A surface crowded with charged side chains poses a particular chemical problem: a binder must displace water from the nonpolar patches between the charges while leaving each charge a partner or access to solvent. The surface considered here belongs to a MarR family transcriptional regulator from Bacillales, and the binder is a helical miniprotein of 71 residues.

Target sequence: MGVDERNARGGFPRKEGERADRREAGEGGGWAIAEEVEWHLRHVSALLKQKGRELLQETPLTPPQFIALQWLKEAGNLTIGELSAKMYLANSTVTDLVDRLERGGYVRRVRASHDRRVVRVELLEAGRTIIDEVIRRRQAYLAGLLRRFSPEEAEQLRRLLARLHAEMLREFESGRPVHRDD

Starting binder: NFSKYFSKVIEALKELIETLIRLISKFLKQFKKAIESGKFDKETMKRQFRGYFNIFKSAYKRFKRKLKKLQ

The predicted pose of the binder on its target:
């Protein structure tokens, strides 16, 4: 019982037999479910990323421009340096992005009243409009797929995904965090 | 079926018109706010107009693409 359950069938080569037994057990039991779930999560995620790129192609935004606008929506305004840090991009790259967004009518530069050397990038209402439109289209895509589900199936999917998400968050945060305040 | 084709064309046109109305309404709201606040900035209003115009242009391109797929 404290003995290895992989040893249940009487074979004893711990090195080779244990690996073969583990592989077969994984293929035949709860491991097979985990393999299928992993496969589906990986492929669904890739398809969602592909669809997201397709939806952006129907807008005047590139993916980096969309990400920049999202940060500006969340923060209200940011300097070029702050935006560069959030995007993990060089300042010159972000300056080019902001120039294009400004020419497109989505952002503007604003100088601080007490220090005119400080320039912040601010989201204009047209910029807020295009970001909300992209989000709406992503949600409409999923709504269309979910119409093929019964209401009960869609609710069960929502609940199971939320539970998986919460369990993963708990595991990632329980490893090291000193203060857990979620 | 021709009836389904026509219905899809009307739905696409309705979406485009609704988008236009929404964008005009948003721009007029911003214009009204600027006048009422006493902080009318002509360059900012030009950029706002350009932004809404670009959004509509994108919607119009999408509408044209939908029509081509239906043919």
């Amino acid at each position: 019982m404290g003995v290895d359950e992989r040893n249940a069938r009487g074979g004893f080569p711990r090195k080779e037999g244990e690996r073969a037994d583990r592989r077969e057990a994984g293929e035949g039991g709860g491991w097979a479910i985990a393999e299928e779930v992993e496969w589906h999560l990986r492929h669904v995620s890739a398809l969602l990323k592909q669809k997201g790129r397709e939806l952006l192609q129907e807008t005047p935004l590139t993916p980096p421009q969309f990400i920049a606008l999202q940060w500006l929506k969340e923060a209200g305004n940011l300097t070029i340096g702050e935006l560069s840090a959030k995007m993990y991009l060089a300042n010159s790259t972000v300056t080019d992005l902001v120039d294009r967004l400004e020419r497109g009518g989505y952002v503007r530069r604003v100088r601080a009243s007490h220090d005119r050397r400080v320039v912040r990038v601010e989201l204009l209402e047209a910029g807020r409009t295009i970001i909300d439109e992209v989000i709406r289209r992503r949600q409409a895509y999923l709504a269309g797929l979910l119409r093929r589900f019964s209401p009960e199936e869609a609710e069960q999917l929502r609940r199971l995904l939320a539970r998986l998400h919460a369990e993963m968050l708990r595991e990632f945060e329980s490893g090291r965090p000193v203060h857990r305040d979620d | 079926n021709f009836s389904k084709y026509f219905s899809k064309v009307i739905e696409a046109l309705k979406e485009l018109i609704e988008t236009l109305i929404r964008l005009i309404s948003k721009f007029l709201k911003q214009f009204k706010k600027a006048i009422e606040s006493g902080k009318f900035d002509k360059e900012t209003m030009k950029r706002q107009f350009r932004g809404y115009f670009n959004i509509f242009k994108s919607a119009y391109k999408r509408f044209k693409r939908k029509l081509k797929k239906l043919q």

All structures and all changes in binding described here come from computation, not experiment. In the starting model, the binder's first helix lies along the target helix bearing Glu125, Thr129 and Glu133. A binder loop reaches the target's strand residue Arg108, and the second helix runs past the target's Glu102, Gly104 and Tyr106 toward Glu58. Each trial is compared with the parent, the best design up to that point.

The first trial, Gln48Met + Arg62Trp, ranks lower than the parent. Both positions lie on the binder's second helix, where Gln48 hydrogen bonds to the backbone of target Glu125 and Ala126, and Arg62 to that of Glu58. Methionine lacks the amide of glutamine, and tryptophan puts a rigid ring in place of a flexible cation. The variant has no reliable pose, and either substitution could be responsible.

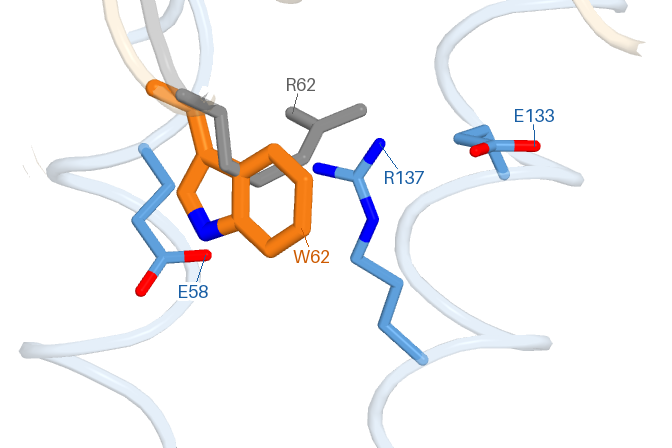
Arg62Trp, superimposed on the parent's pose, near target Glu58, Glu133 and Arg137, with the old side chain in gray, the new in orange and target residues in blue. In every panel, a dashed line is a polar contact in that particular model; the text goes by what most predictions agree on, which may be fewer bonds.

With Leu23Ile + Arg62Leu, predicted affinity falls. Leu23, on the first helix, only grazes target Thr129, but a β-branched replacement could alter the binder's own packing. Leucine at 62 cannot make the side-chain hydrogen bond to the backbone of target Glu58. The placement of this variant is uncertain, so both effects remain conjecture.

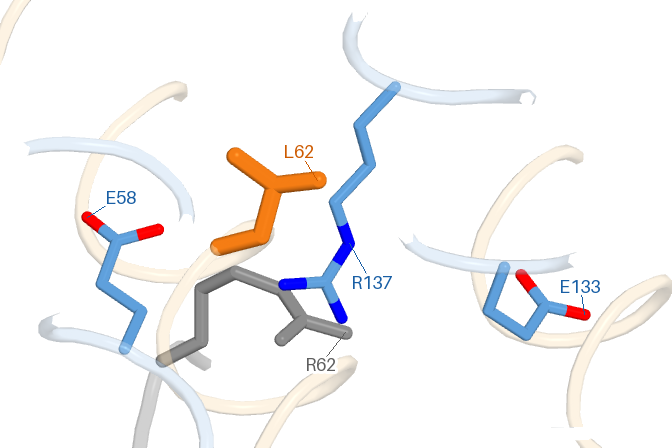
Arg62Leu with target Glu58, Glu133 and Arg137.

Arg47Glu gives a predicted loss. In the parent, this second-helix arginine lies against target Glu102 and forms a salt bridge with it. No dependable pose emerges for the variant, but setting one carboxylate beside another is a plausible cause.

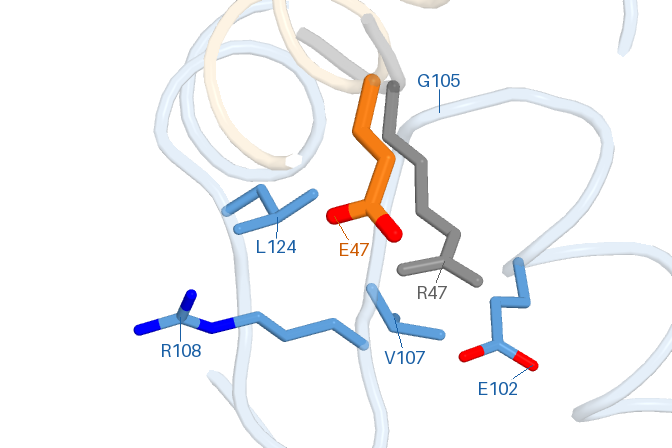
Arg47Glu with target Glu102, Arg108 and Leu124.

Gln48Leu + Arg65Trp scores below the parent. Leucine offers no hydrogen bond to the backbone of target Glu125 and Ala126, while tryptophan adds bulk farther along the second helix, where Arg65 just brushes target Glu58. The complex is too poorly defined to show which matters.

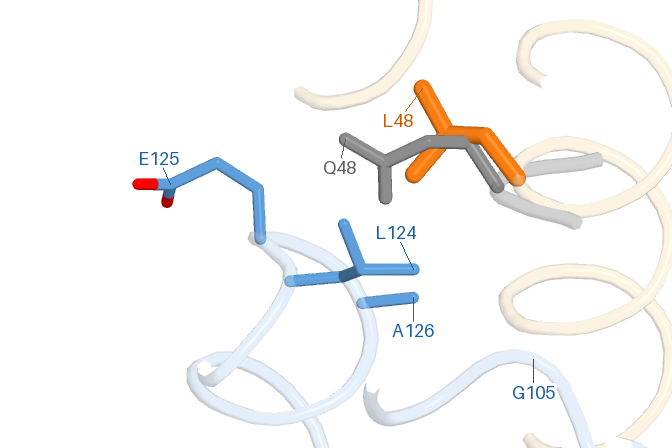
Gln48Leu, superimposed on the parent's pose, near target Leu124, Glu125 and Ala126.

Predicted affinity decreases with Arg47Lys + Gln48Lys. Lysine keeps the charge that position 47 presents to target Glu102, though with different reach and geometry. At 48 it puts a cation where a neutral amide met the target backbone, and may be costly to desolvate. This is only inference, since the binder finds no clear position.

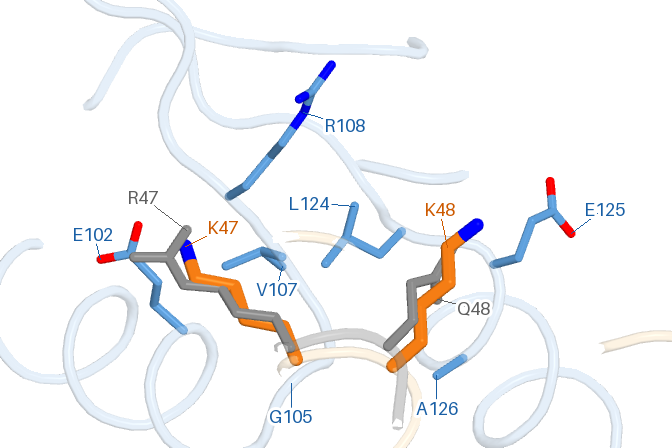
Arg47Lys + Gln48Lys, superimposed on the parent's pose, near target Glu102, Arg108, Glu125 and Ala126.

For Lys26Arg, predicted affinity rises. Lys26, on the first helix, simply rests against target Thr129. Arginine keeps that packing and adds a hydrogen bond to Thr129 and a salt bridge with Asp132, probably because its broad guanidinium group can serve several acceptors at once. Elsewhere, binder Arg22 settles against target Arg136, binder Tyr52 hydrogen bonds to Thr129, and binder Arg65 pairs with Glu58. This variant becomes the parent.

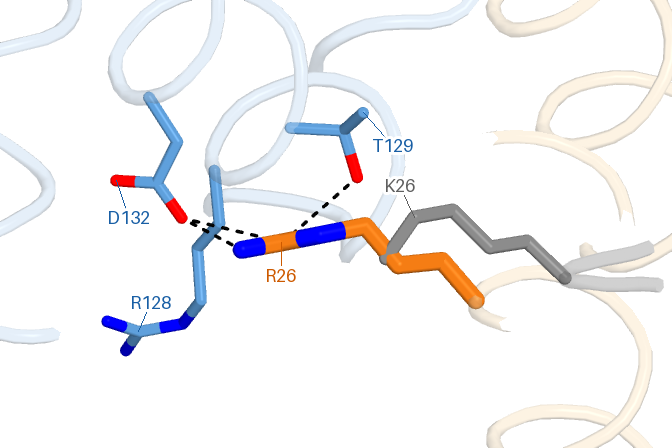
Lys26Arg with target Arg128, Thr129 and Asp132.

Arg47Gln + Gln48Thr ranks higher and is carried forward. Position 47 gives up its salt bridge with target Glu102, and the glutamine makes only glancing contact with Glu102, Gly105, Arg108 and Leu124. Thr48 keeps a hydrogen bond to the backbone of target Ala126 but loses glutamine's bond to Glu125 and its packing on Leu124 and Glu125. The bridge from binder Arg65 to Glu58 also disappears. These contacts do not explain the gain, but they show that the Glu102 bridge is dispensable in this pairing.

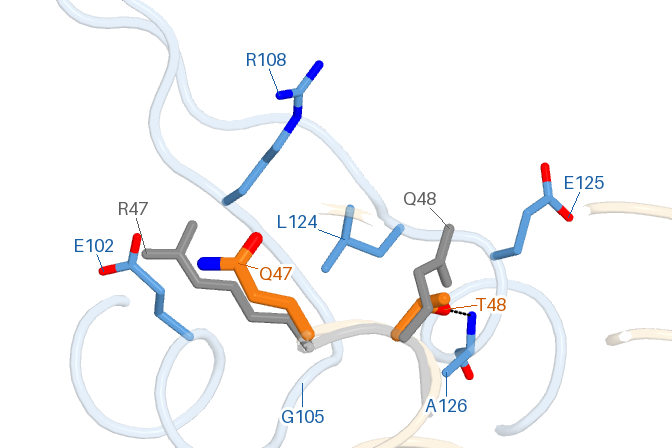
Arg47Gln + Gln48Thr with target Glu102, Arg108, Leu124, Glu125 and Ala126.

A predicted gain follows from Thr44Lys + Tyr52Met, both on the second helix. Thr44 hydrogen bonds to target Arg108, whereas the longer lysine lies across Arg108 and Leu124 and reaches Glu122 for a salt bridge, which may offset having two cations close together. Met52 covers the same target residues as tyrosine (Glu125, Ala126 and Thr129) with a more flexible side chain. Binder Arg26 gains a bridge to Glu125 but stops packing on Asp132, and Thr48 loses its bond to Ala126. The trial cannot divide the credit, and both substitutions enter the parent.

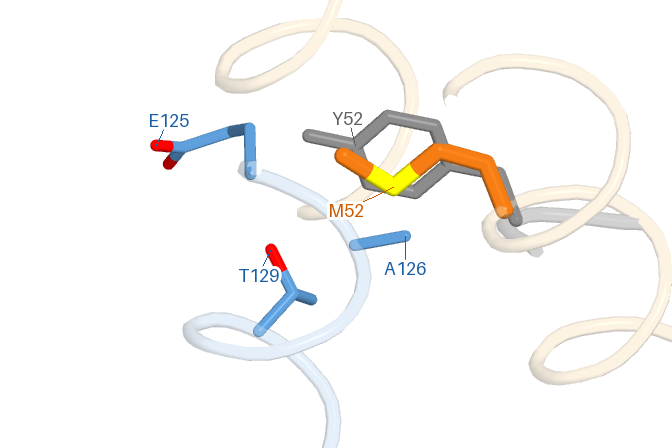
Tyr52Met with target Glu125, Ala126 and Thr129.

Lys69Ala leaves predicted affinity essentially unchanged. Near the end of the second helix, neither lysine nor alanine makes lasting contact with the target, which is consistent with a position outside the interface. The parent is retained.

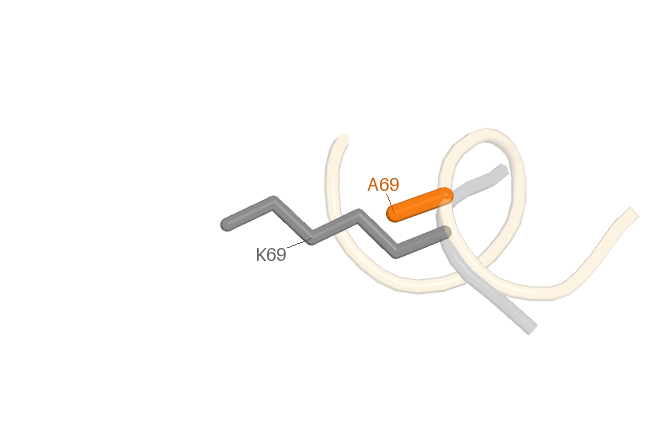
Lys69Ala, with no target residue near enough to be drawn.

With Arg26Leu + Thr48Asp, predicted affinity falls sharply. Leucine can reproduce neither the salt bridges from Arg26 to target Glu125 and Asp132 nor its hydrogen bond to Thr129. Aspartate, meanwhile, introduces a negative charge where Thr48 rests on Glu125. Either could disrupt the interface, and the model yields no trustworthy arrangement of the two chains.

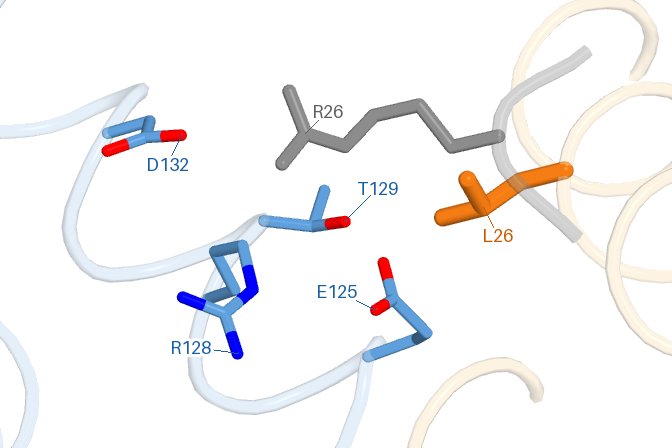
Arg26Leu with target Glu125, Thr129 and Asp132.

Arg26Glu + Asp41Tyr scores far below the parent. Glutamate reverses the charge between target Glu125 and Asp132, and tyrosine removes the carboxylate through which the binder's loop pairs with target Arg108. Repulsion at one site and an unpartnered arginine at the other are likely causes, although no reliable pose is available to confirm them.

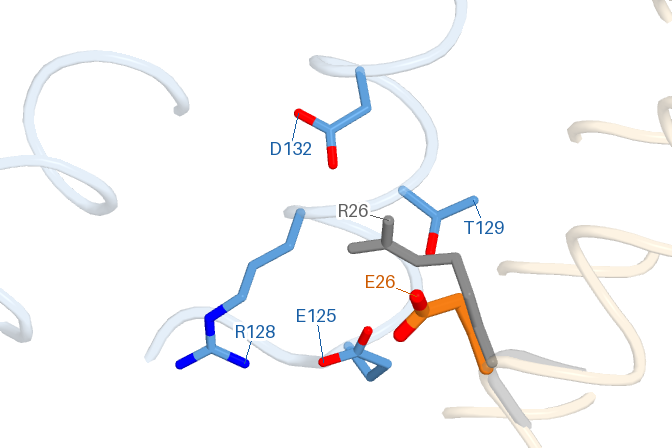
Arg26Glu, superimposed on the parent's pose, near target Glu125, Thr129 and Asp132.

Gly51Ala + Arg62Lys brings a large predicted loss. Gly51, on the second helix, passes close to target Gly104, Gly105, Tyr106 and Ala126, where even a methyl group may hold the chains apart. Lysine preserves the charge at 62, including its proximity to target Arg137, but may not match arginine's contacts with Glu58. Crowding at 51 is a reasonable suspicion, though the pose is unresolved and alanine is not tested alone.

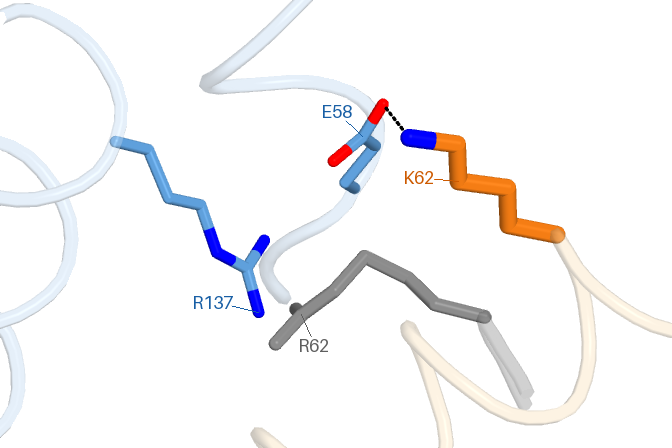
Arg62Lys with target Glu58 and Arg137.

Predicted affinity increases with Gln30Ala + Arg62Val, which becomes the parent. Alanine, on the first helix, still packs against target Glu125, as glutamine did. Valine keeps contact with target Glu58, gives up the hydrogen bond to its backbone, and no longer brings a positive charge up to Arg137. Relief of that repulsion may contribute, but tryptophan and leucine also remove the charge and appear in lower-ranked variants. Valine's compactness or the accompanying substitutions could account for the difference.

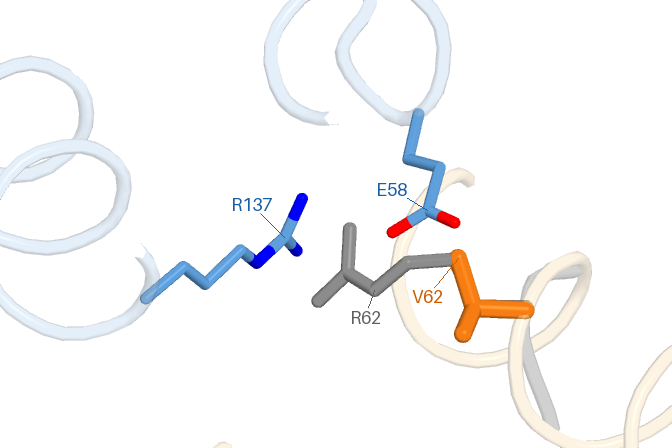
Arg62Val with target Glu58 and Arg137.

The reversion Met52Tyr ranks lower. Tyrosine retains the packing on target Glu125, Ala126 and Thr129, and even adds hydrogen bonds to Thr129 and the Glu125 backbone. However, binder Arg26 loses its bridge to Glu125, Ile55 its contact with Thr129, and Arg22 its packing on Arg136. The rigid ring appears to make its own bonds at the expense of its neighbors. Because this substitution is made alone, it supports methionine directly.

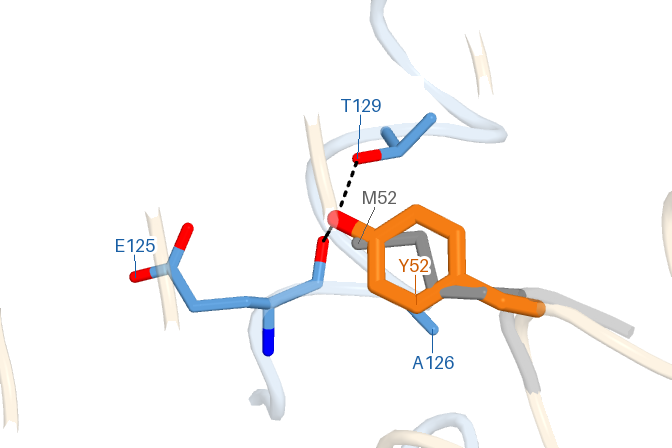
Met52Tyr with target Glu125, Ala126 and Thr129.

For Asp41Met, predicted affinity decreases steeply. The loop aspartate forms a salt bridge with target Arg108, which neutral methionine cannot replace, and the variant has no well-defined pose. With nothing else altered, the result points to this ion pair as an anchor, perhaps especially because binder Lys44 places another positive charge beside Arg108.

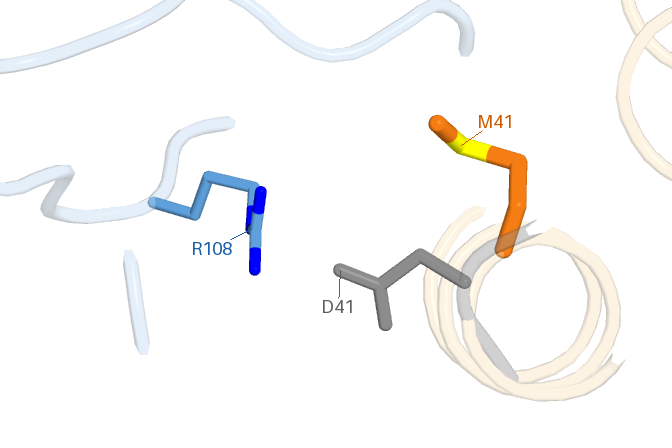
Asp41Met, superimposed on the parent's pose, near target Arg108.

The best design overall therefore carries Lys26Arg + Gln30Ala + Thr44Lys + Arg47Gln + Gln48Thr + Tyr52Met + Arg62Val. It ranks far above the starting binder, and its interface is predicted with confidence.

Final binder: NFSKYFSKVIEALKELIETLIRLISRFLKAFKKAIESGKFDKEKMKQTFRGMFNIFKSAYKVFKRKLKKLQ

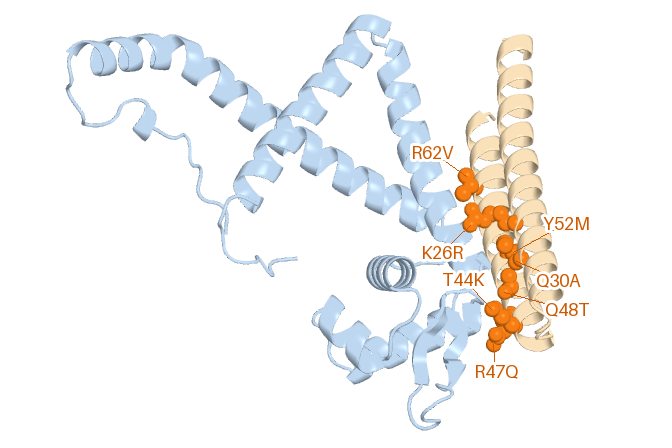
The final complex, with the target in pale blue, the binder in pale orange and side chains that differ from the start as orange spheres.

The predictions favor a binder with matched charges around a closely fitted nonpolar center. The best-supported choices are arginine at 26, serving target Glu125, Thr129 and Asp132; aspartate at 41, facing Arg108; and flexible methionine at 52, lying over Glu125, Ala126 and Thr129. In the final model, binder Ile55 extends the nonpolar contact to target Tyr106 and Ile130, while Arg22 and Lys44 pair with Glu133 and Glu122. Binder Gln47 hydrogen bonds to Arg108, and Arg50 and Asn54 to the target backbone from Glu102 to Gly104. Small side chains at 30, 48 and 62, and glycine at 51, are favored more tentatively, since those positions change only in pairs. The predictions argue against removing the carboxylate at 41, placing one at 47 or restoring tyrosine at 52, and less directly against an acidic or nonpolar residue at 26 and an acidic or long one at 48.